The target is a WHG domain-containing protein from Bifidobacterium: MGTGERLLRGDHLRASMDSGRWPRYMASGMGYITFAKTEPHLFSMLFMCDQSRDQRKRMELQLQPIIELIVRQLGMSADTATAFHMHMWIHVHGIASMIVTHYLDWDEQHIVDALSVEFHALSASIANQQGSGGVQ

The starting design is a 72-residue minibinder: MSRRERRRRRRRRFRNLSRDEIEALLYEYAMDMGEVYRFIRDNDPDSPDAKEAREFLRELREEIIDLLEMLQ

Computed backbone of the complex, before any changes:
Amino acid sequence: MGTGERLLRGDHLRASMDSGRWPRYMASGMGYITFAKTEPHLFSMLFMCDQSRDQRKRMELQLQPIIELIVRQLGMSADTATAFHMHMWIHVHGIASMIVTHYLDWDEQHIVDALSVEFHALSASIANQQGSGGVQ
Amino acid sequence: MSRRERRRRRRRRFRNLSRDEIEALLYEYAMDMGEVYRFIRDNDPDSPDAKEAREFLRELREEIIDLLEMLQ
């Protein structure tokens, strides 16, 4: 994932936090939004300033491992997984940005419920499309 | 160690990082912070793990600030 420059302090906490309370994909969305909620100034500097070239590159660097995770976890084709992730990321980033700008004042349960609804709605929509494609 | 001295140490560690590597670390650290905040909330605030987690947050925040400044 990262370089050898990532802080080694906290590795045991990271391992403990990966105990599987949430599917790994949903956990990443919750982490992103929680960061926005708890560190709104850092979130704004990192993810909301106009860095279109850097933002595109950052997404590209993260995209393949995430696509592979979705393919394995949800059984989608790579193209479908890409579209799924883009829908989910737009939703996740939208929530985070709206919290930072004080449009939303959601607690964690509200955020969890919203992500769960979006995740399952998109998954169901794709399953219907896969059914039509699967007749071949 | 003083704040200025810690900052110089971090900057030396980051000196050879490409812009892409800086961006990857920023993303990873942001995710780490979000997860650590959730960990603290879900656990006994007086536990040794919660205390360690709060110190880790402090370090992550300092790392992020310095990495963001390097991108400017």

Every complex here is a predicted structure, and effects on binding are computed from it rather than measured. At the start, binder helix 2 lies across a hydrophobic surface that includes target Met17, Phe35, Leu46 and Phe47, bordered by the charges of target Glu39, Arg58 and Glu108. Binder helix 3 adds contacts around target Leu13 and Leu42. Each design is made from the current lead, initially the starting sequence.

## Design 1: R13Y/Y37V

Binder Arg13 hydrogen-bonds to the backbone of target Glu5, while binder Tyr37 rests on target Thr38 and hydrogen-bonds to Glu39. What R13Y/Y37V is predicted to do to binding is weaken it. The new tyrosine touches target Thr3 and the valine target Thr34. Losing both hydrogen bonds may be the cost.

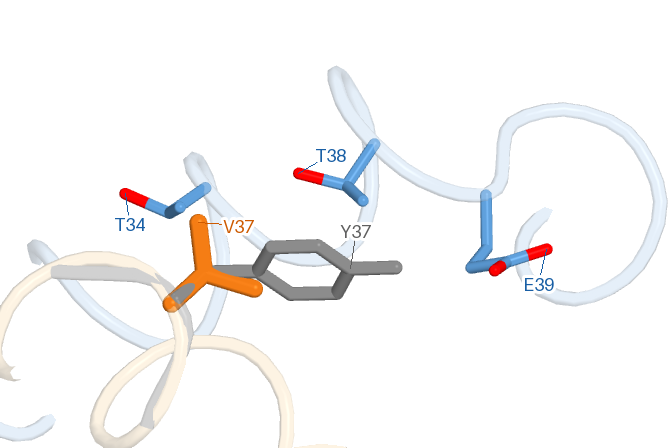
Y37V beside target Thr34, Thr38 and Glu39, with the old side chain gray, the new one orange and target residues blue. These views use one predicted model apiece and draw its polar contacts as dashes; only those that persist from model to model count as bonds in the text.

## Design 2: Y37H/A53V/R61K

Binder Tyr37 and Arg61 both engage target Glu39, with the arginine also against target Leu42; binder Ala53 grazes target Leu13. The computed effect of these mutations on binding is detrimental. Histidine and lysine keep the Glu39 interactions, but the Leu42 contact goes and valine adds little, suggesting a net loss of packing.

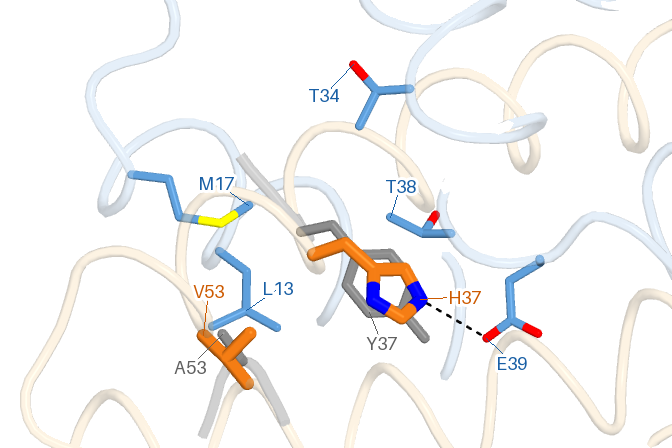
Y37H and A53V with target Leu13, Met17, Thr38 and Glu39.

## Design 3: R41I/E52H/E55A

Binder Arg41 and Glu55 form salt bridges with target Glu108 and Arg9, respectively, and binder Glu52 hydrogen-bonds to target His12. In predicted binding, R41I/E52H/E55A puts the binder on par with the current lead, which is retained. The replacements make almost no contact and the pose shifts. A new bridge from binder Glu35 to target Arg14 may compensate.

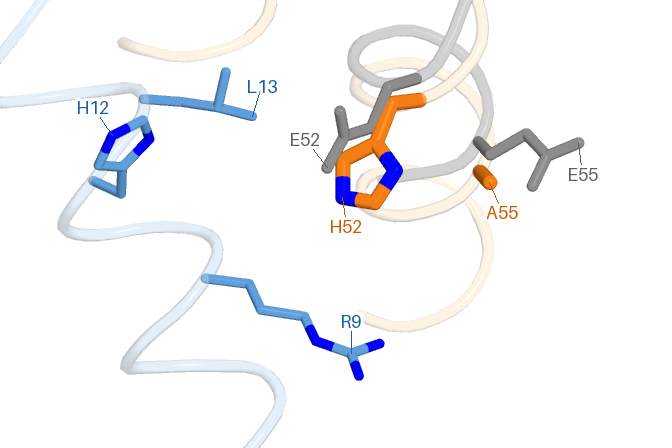
E52H and E55A near target Arg9, His12 and Leu13.

## Design 4: E35W/R61I/E63Y

Binder Glu35 lies against target Met17, binder Arg61 pairs with target Glu39, and binder Glu63 touches target Leu7. The three mutations are expected to weaken binding greatly. No reliable pose emerges, so contacts cannot explain the decline.

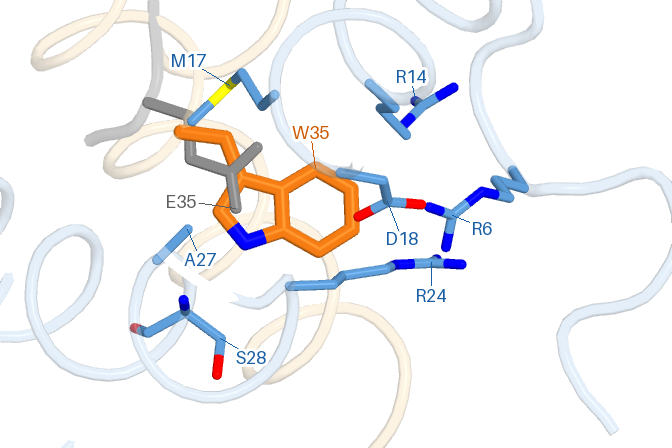
E35W with target Arg14, Met17, Asp18 and Ala27.

## Design 5: E52Q/I64G

On helix 3, binder Glu52 contacts target His12 and Leu13, and binder Ile64 covers target Leu42. The modelled effect of E52Q/I64G is detrimental. Neither replacement holds a contact, and the binder moves. Since design 3 tolerates losing Glu52, glycine is the likelier cause: it removes hydrophobic surface and tends to destabilize helices.

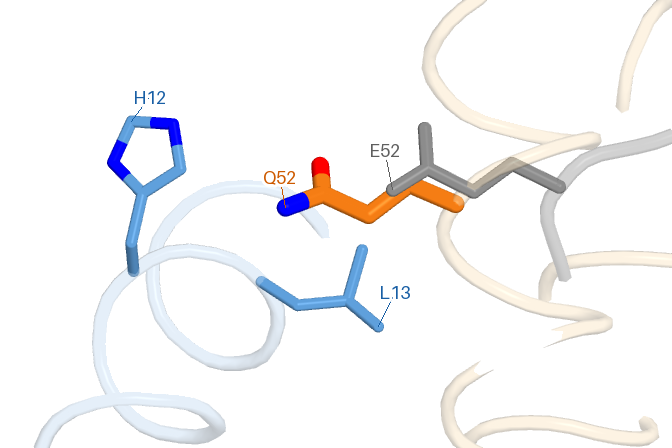
E52Q beside target His12 and Leu13.

## Design 6: V36L/Y37K/F56R

Binder Val36 touches target Met17, binder Tyr37 meets target Thr38 and Glu39, and binder Phe56 lies across target Leu7, Arg9, Gly10 and Leu13. In predicted binding, V36L/Y37K/F56R makes the binder superior to the current lead, and all three mutations carry forward.

Leucine keeps the Met17 contact, lysine hydrogen-bonds to Thr38 and forms a salt bridge with Glu39, and arginine only brushes Arg9. The pose shifts, bringing binder Tyr27 onto target Trp89. A positive charge facing Glu39 plausibly helps, although no mutation is tested alone.

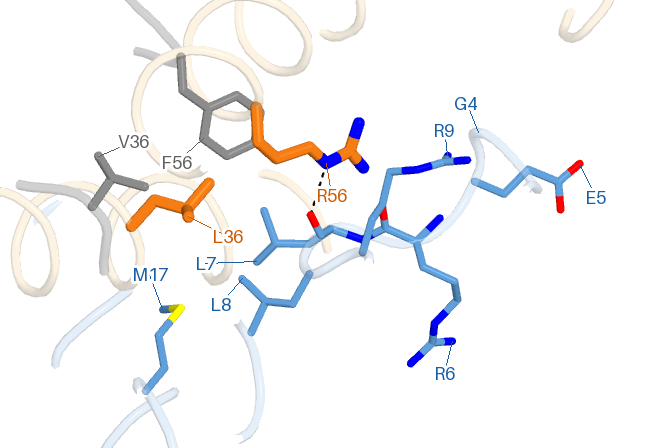
F56R and V36L with target Leu7, Arg9 and Met17.

## Design 7: R38S/R41H/R56Q

Binder Arg38 and Arg41 both pair with target Glu108, the former also covering target Met30 and Thr34; binder Arg56 skims target Arg9. What these mutations do to modelled binding is weaken it sharply. Serine hydrogen-bonds to Thr34 and glutamine to the Arg9 backbone, while histidine hardly reaches Glu108. Giving up both Met30 and Glu108 probably outweighs the new bonds.

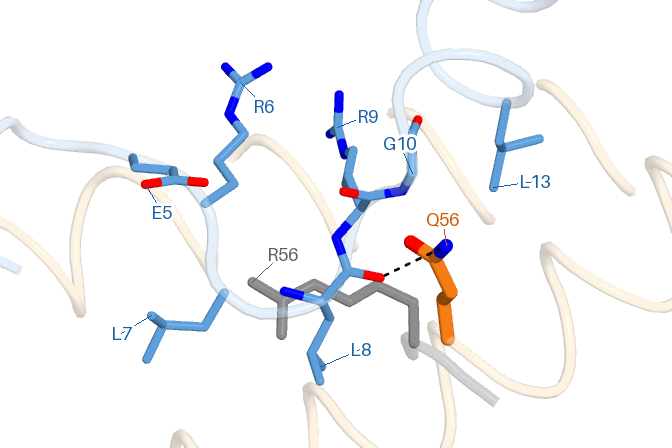
R56Q next to target Leu8 and Arg9.

## Design 8: A24N/E35T/R56F

Binder Ala24 sits against target Leu61, binder Glu35 contacts target Arg14 and Ala27, and binder Arg56 is just within reach of target Arg9. The predicted effect of A24N/E35T/R56F is detrimental. Phenylalanine settles on Arg9, but asparagine and threonine make only glancing contacts. The Arg14 salt bridge disappears and binder Leu36 and Phe39 lose packing, which may account for the result.

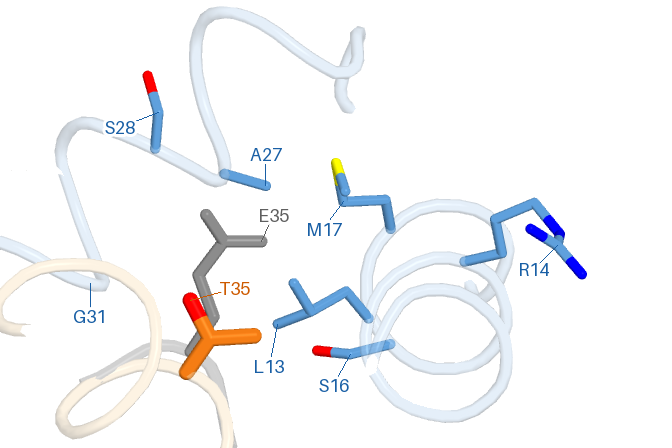
E35T among target Arg14, Ala27 and Gly31.

## Design 9: E23I/K37Y/R56F

Binder Glu23 and Lys37 form salt bridges with target Arg58 and Glu39, respectively, while binder Arg56 grazes target Arg9. In computed binding, these mutations leave the binder far inferior to the current lead. Isoleucine touches target Asp54 and Arg58, tyrosine hydrogen-bonds to Glu39, and phenylalanine meets target Arg6 and Gly10. These neutral side chains seem poor substitutes for two charge pairs.

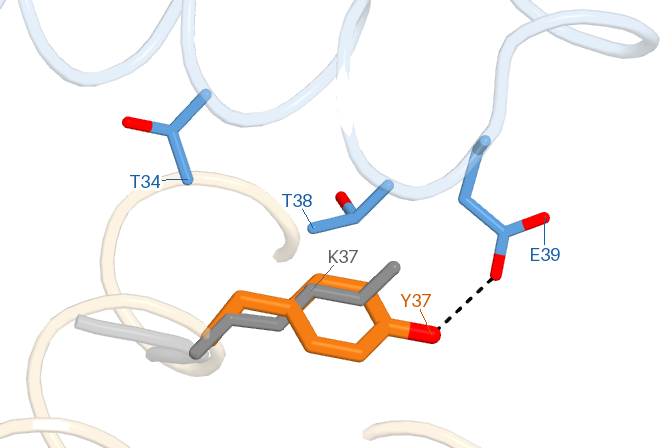
K37Y beside target Thr34, Thr38 and Glu39.

## Design 10: L26H/M33A/L36V

Along helix 2, binder Leu26 covers target Leu46, binder Met33 covers target Phe35 and Glu39, and binder Leu36 meets target Met17. L26H/M33A/L36V is predicted to weaken binding severely. The binder's placement is too uncertain to read contacts, but making this hydrophobic face smaller and more polar is a plausible cause.

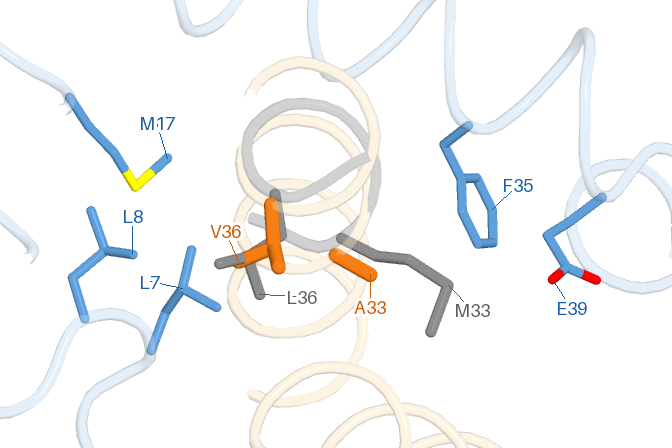
L36V and M33A overlaid on the current lead's pose, with target Met17, Phe35 and Glu39.

## Design 11: E23D/Y27S/D32E

Binder Glu23 pairs with target Arg58, and binder Tyr27 nests among target Tyr32, Phe47, Gln62 and Trp89; binder Asp32 has no stable partner. The expected effect of these mutations on binding is detrimental. Aspartate preserves the salt bridge, and the new glutamate only grazes target Arg14. Serine hydrogen-bonds to Gln62 but loses Tyr32 and Trp89, so the missing aromatic ring is the likeliest reason.

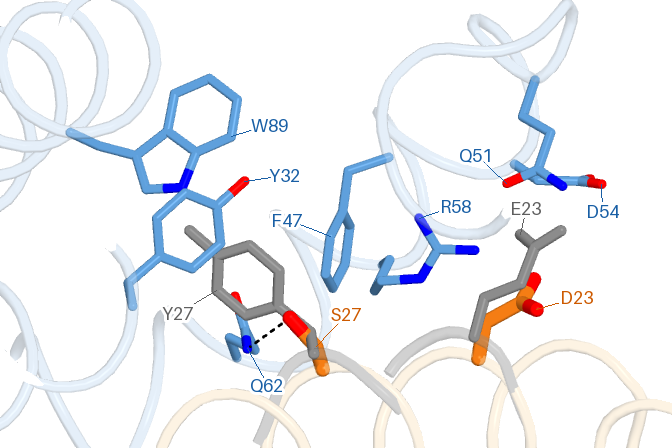
Y27S and E23D with target Tyr32, Phe47, Arg58, Gln62 and Trp89.

## Design 12: E23F/E35L

Binder Glu23 and Glu35 pair with target Arg58 and Arg14, respectively. In modelled binding, E23F/E35L makes the binder inferior to the current lead. In a shifted pose, phenylalanine lies against target Gln51 and Arg58, and leucine against target Met17, Ala27 and Gly31. The added packing apparently fails to repay two lost salt bridges.

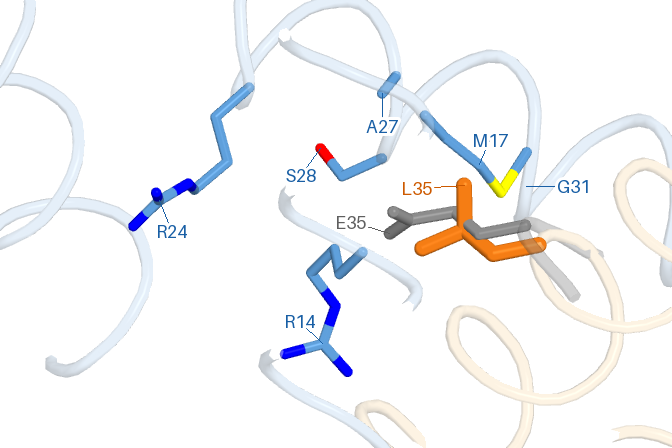
E35L near target Arg14, Met17, Ala27 and Gly31.

## Design 13: E23I/E35F/R41E

Binder Glu23, Glu35 and Arg41 complement the charges of target Arg58, Arg14 and Glu108, in that order. What E23I/E35F/R41E does to predicted binding is weaken it greatly. The pose moves, and although both hydrophobic replacements touch the target arginines, all three bridges are gone. Binder Glu41 now sits near target Glu108, probably adding repulsion.

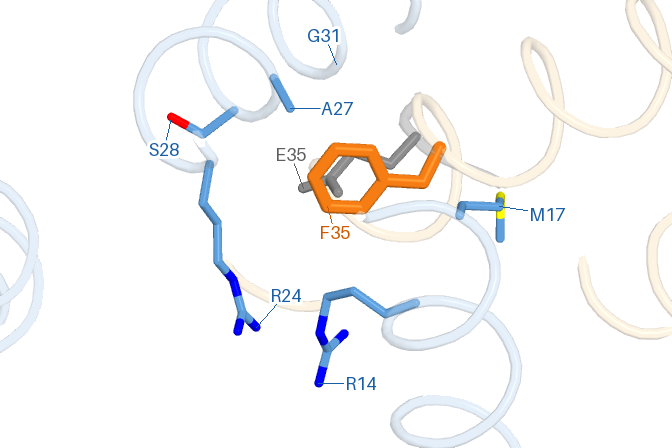
E35F with target Arg14, Met17, Ala27 and Gly31.

## Design 14: D20Y/R38K/D49N

Binder Asp20 touches target Lys57 and Arg58, binder Arg38 spans target Met30, Thr34 and Glu108, and binder Asp49 hydrogen-bonds to target Ser16. The computed effect of these mutations is strongly detrimental. Tyrosine rests on target Arg58 and Leu61, and asparagine loses the Ser16 bond. Lysine keeps the Glu108 bridge but leaves Met30 and Thr34, hinting that charge alone is insufficient there.

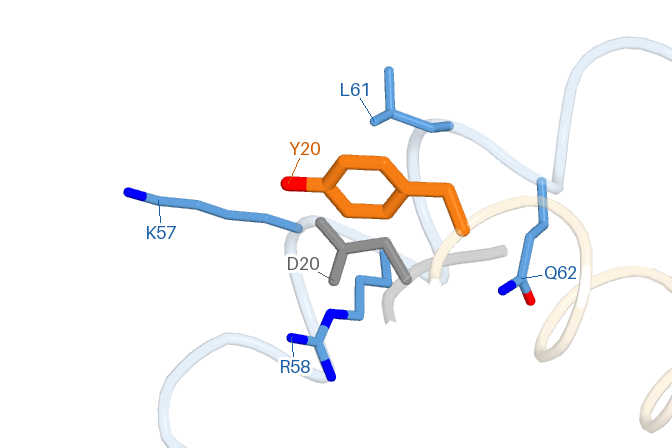
D20Y beside target Lys57, Arg58 and Leu61.

## Design 15: R10Y/M31T/M70L

Binder Met31 lies against target Ser28 and Tyr32, whereas binder Arg10 and Met70 make no lasting target contact. In predicted binding, R10Y/M31T/M70L makes the binder superior to the current lead, and all three mutations are kept.

Threonine retains only Ser28, and the other replacements stay off the target. Binder Asp20 and Glu23 now pair with target Arg53, the glutamate giving up its bridge to target Arg58. A smaller residue at 31 may let helix 2 seat better, though the contacts do not settle this.

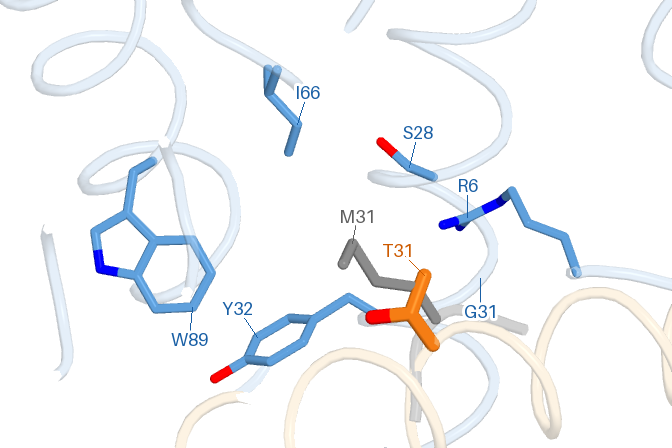
M31T near target Ser28, Gly31 and Tyr32.

## Design 16: E23F/E69V

Binder Glu23 bridges to target Arg53 and leans on Arg58, while binder Glu69 has no steady target partner. E23F/E69V is expected to weaken binding drastically. There is no dependable pose to inspect, but removing an acid from this basic patch may be responsible, as in design 12.

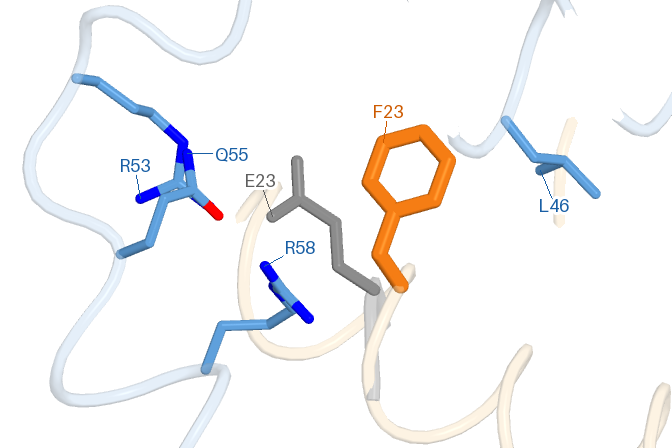
E23F overlaid on the current lead's pose, with target Arg53 and Arg58.

## Design 17: T31M/K37Y/R56F

Binder Thr31 touches target Ser28, binder Lys37 engages target Thr38 and Glu39, and binder Arg56 brushes target Thr3. The predicted effect of restoring these three starting residues is strongly detrimental. Methionine adds target Gly31 and Tyr32, and phenylalanine meets target Arg6 and Gly10. Tyrosine trades the Glu39 salt bridge for a hydrogen bond, and binder Asp20 loses its bridge to target Arg53. Here too, charge pairing seems worth more than added bulk.

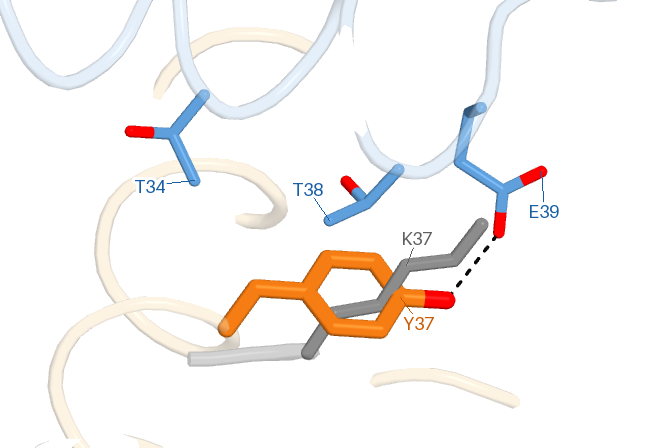
K37Y with target Thr34, Thr38 and Glu39.

## Design 18: D20I/R38Q

Binder Asp20 pairs with target Arg53 and touches Lys57 and Arg58; binder Arg38 covers target Met30 and Thr34 and pairs with Glu108. In computed binding, D20I/R38Q makes the binder superior to the current lead, and both mutations carry forward.

Isoleucine fits against target Ser52, Lys57 and Arg58. Glutamine keeps Met30 and Thr34, adds target Trp22, and hydrogen-bonds to Thr34 and Glu108. Combining packing with polar bonds may distinguish it from serine and lysine, although either mutation could supply the gain.

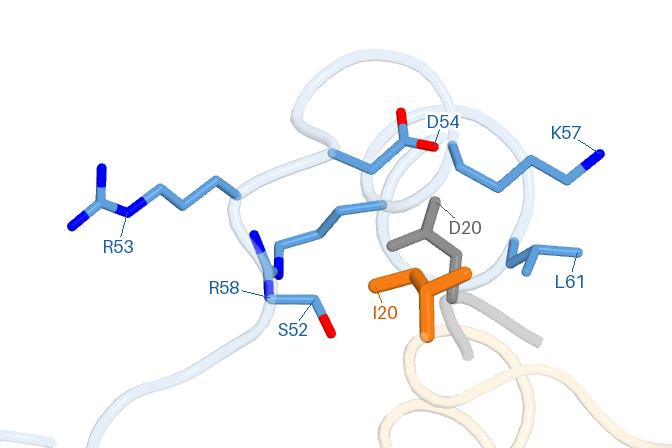
D20I among target Ser52, Arg53, Lys57 and Arg58.

## Design 19: E35Y/L36I/R61H

Binder Glu35 now pairs with target Arg24, binder Leu36 touches target Met17, and binder Arg61 pairs with target Glu39. What E35Y/L36I/R61H does to modelled binding is weaken it greatly. Tyrosine contacts only target Ala27, isoleucine leaves Met17, and histidine scarcely reaches Glu39. Losing two salt bridges and a hydrophobic contact probably explains the drop.

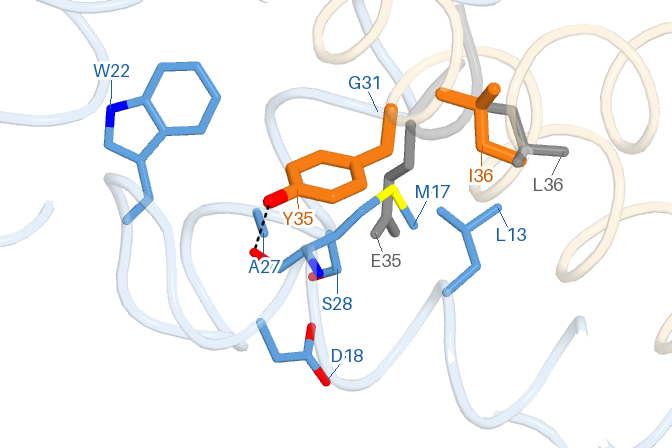
E35Y and L36I near target Leu13, Met17 and Ala27.

## The resulting binder

The best overall is design 18: MSRRERRRRYRRRFRNLSRIEIEALLYEYATDMGELKQFIRDNDPDSPDAKEARERLRELREEIIDLLELLQ

It carries R10Y/D20I/M31T/V36L/Y37K/R38Q/F56R/M70L. Its interface is confidently modelled, and its predicted binding is far better than that of the start.

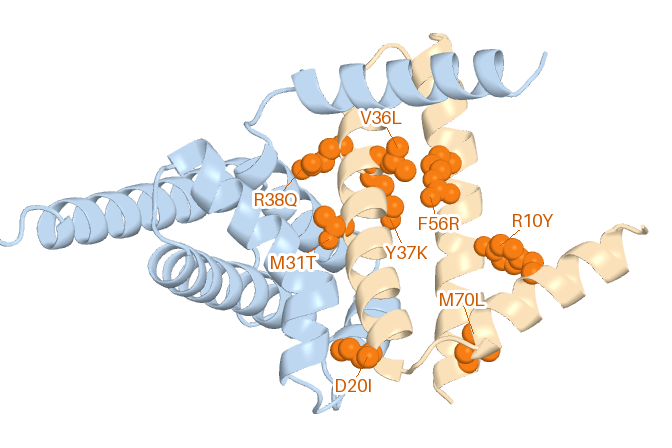
The whole final complex, with the target pale blue, the binder pale orange and side chains that differ from the start as orange spheres.

## What the target wants

The predictions favor an interface carried by binder helix 2. Its hydrophobic face places Leu26 on target Leu46, Ala30 and Met33 on target Phe35, and Leu36 and Phe39 on target Met17, with Tyr27 among the target's aromatic rings. Binder helix 3 supports it through Ile64 and Leu68 on target Leu46, and through hydrogen bonds from Asp49 to target His12 and Ser16.

Around that face, they favor acids at binder positions 23 and 35, facing target arginines, and long basic side chains at 37 and 61, facing target Glu39. Binder position 38 appears to need both packing and polar bonding, which glutamine provides. Isoleucine at 20, threonine at 31 and arginine at 56 accompany predicted gains, while binder Arg41 suits target Glu108 but is dispensable in one early design.

The predictions disfavor hydrophobic replacements for the two acids, an acid facing target Glu108, a return to aromatics at binder positions 37 and 56, and trimming the hydrophobic face. Because every design combines mutations, these preferences for single positions remain inferences.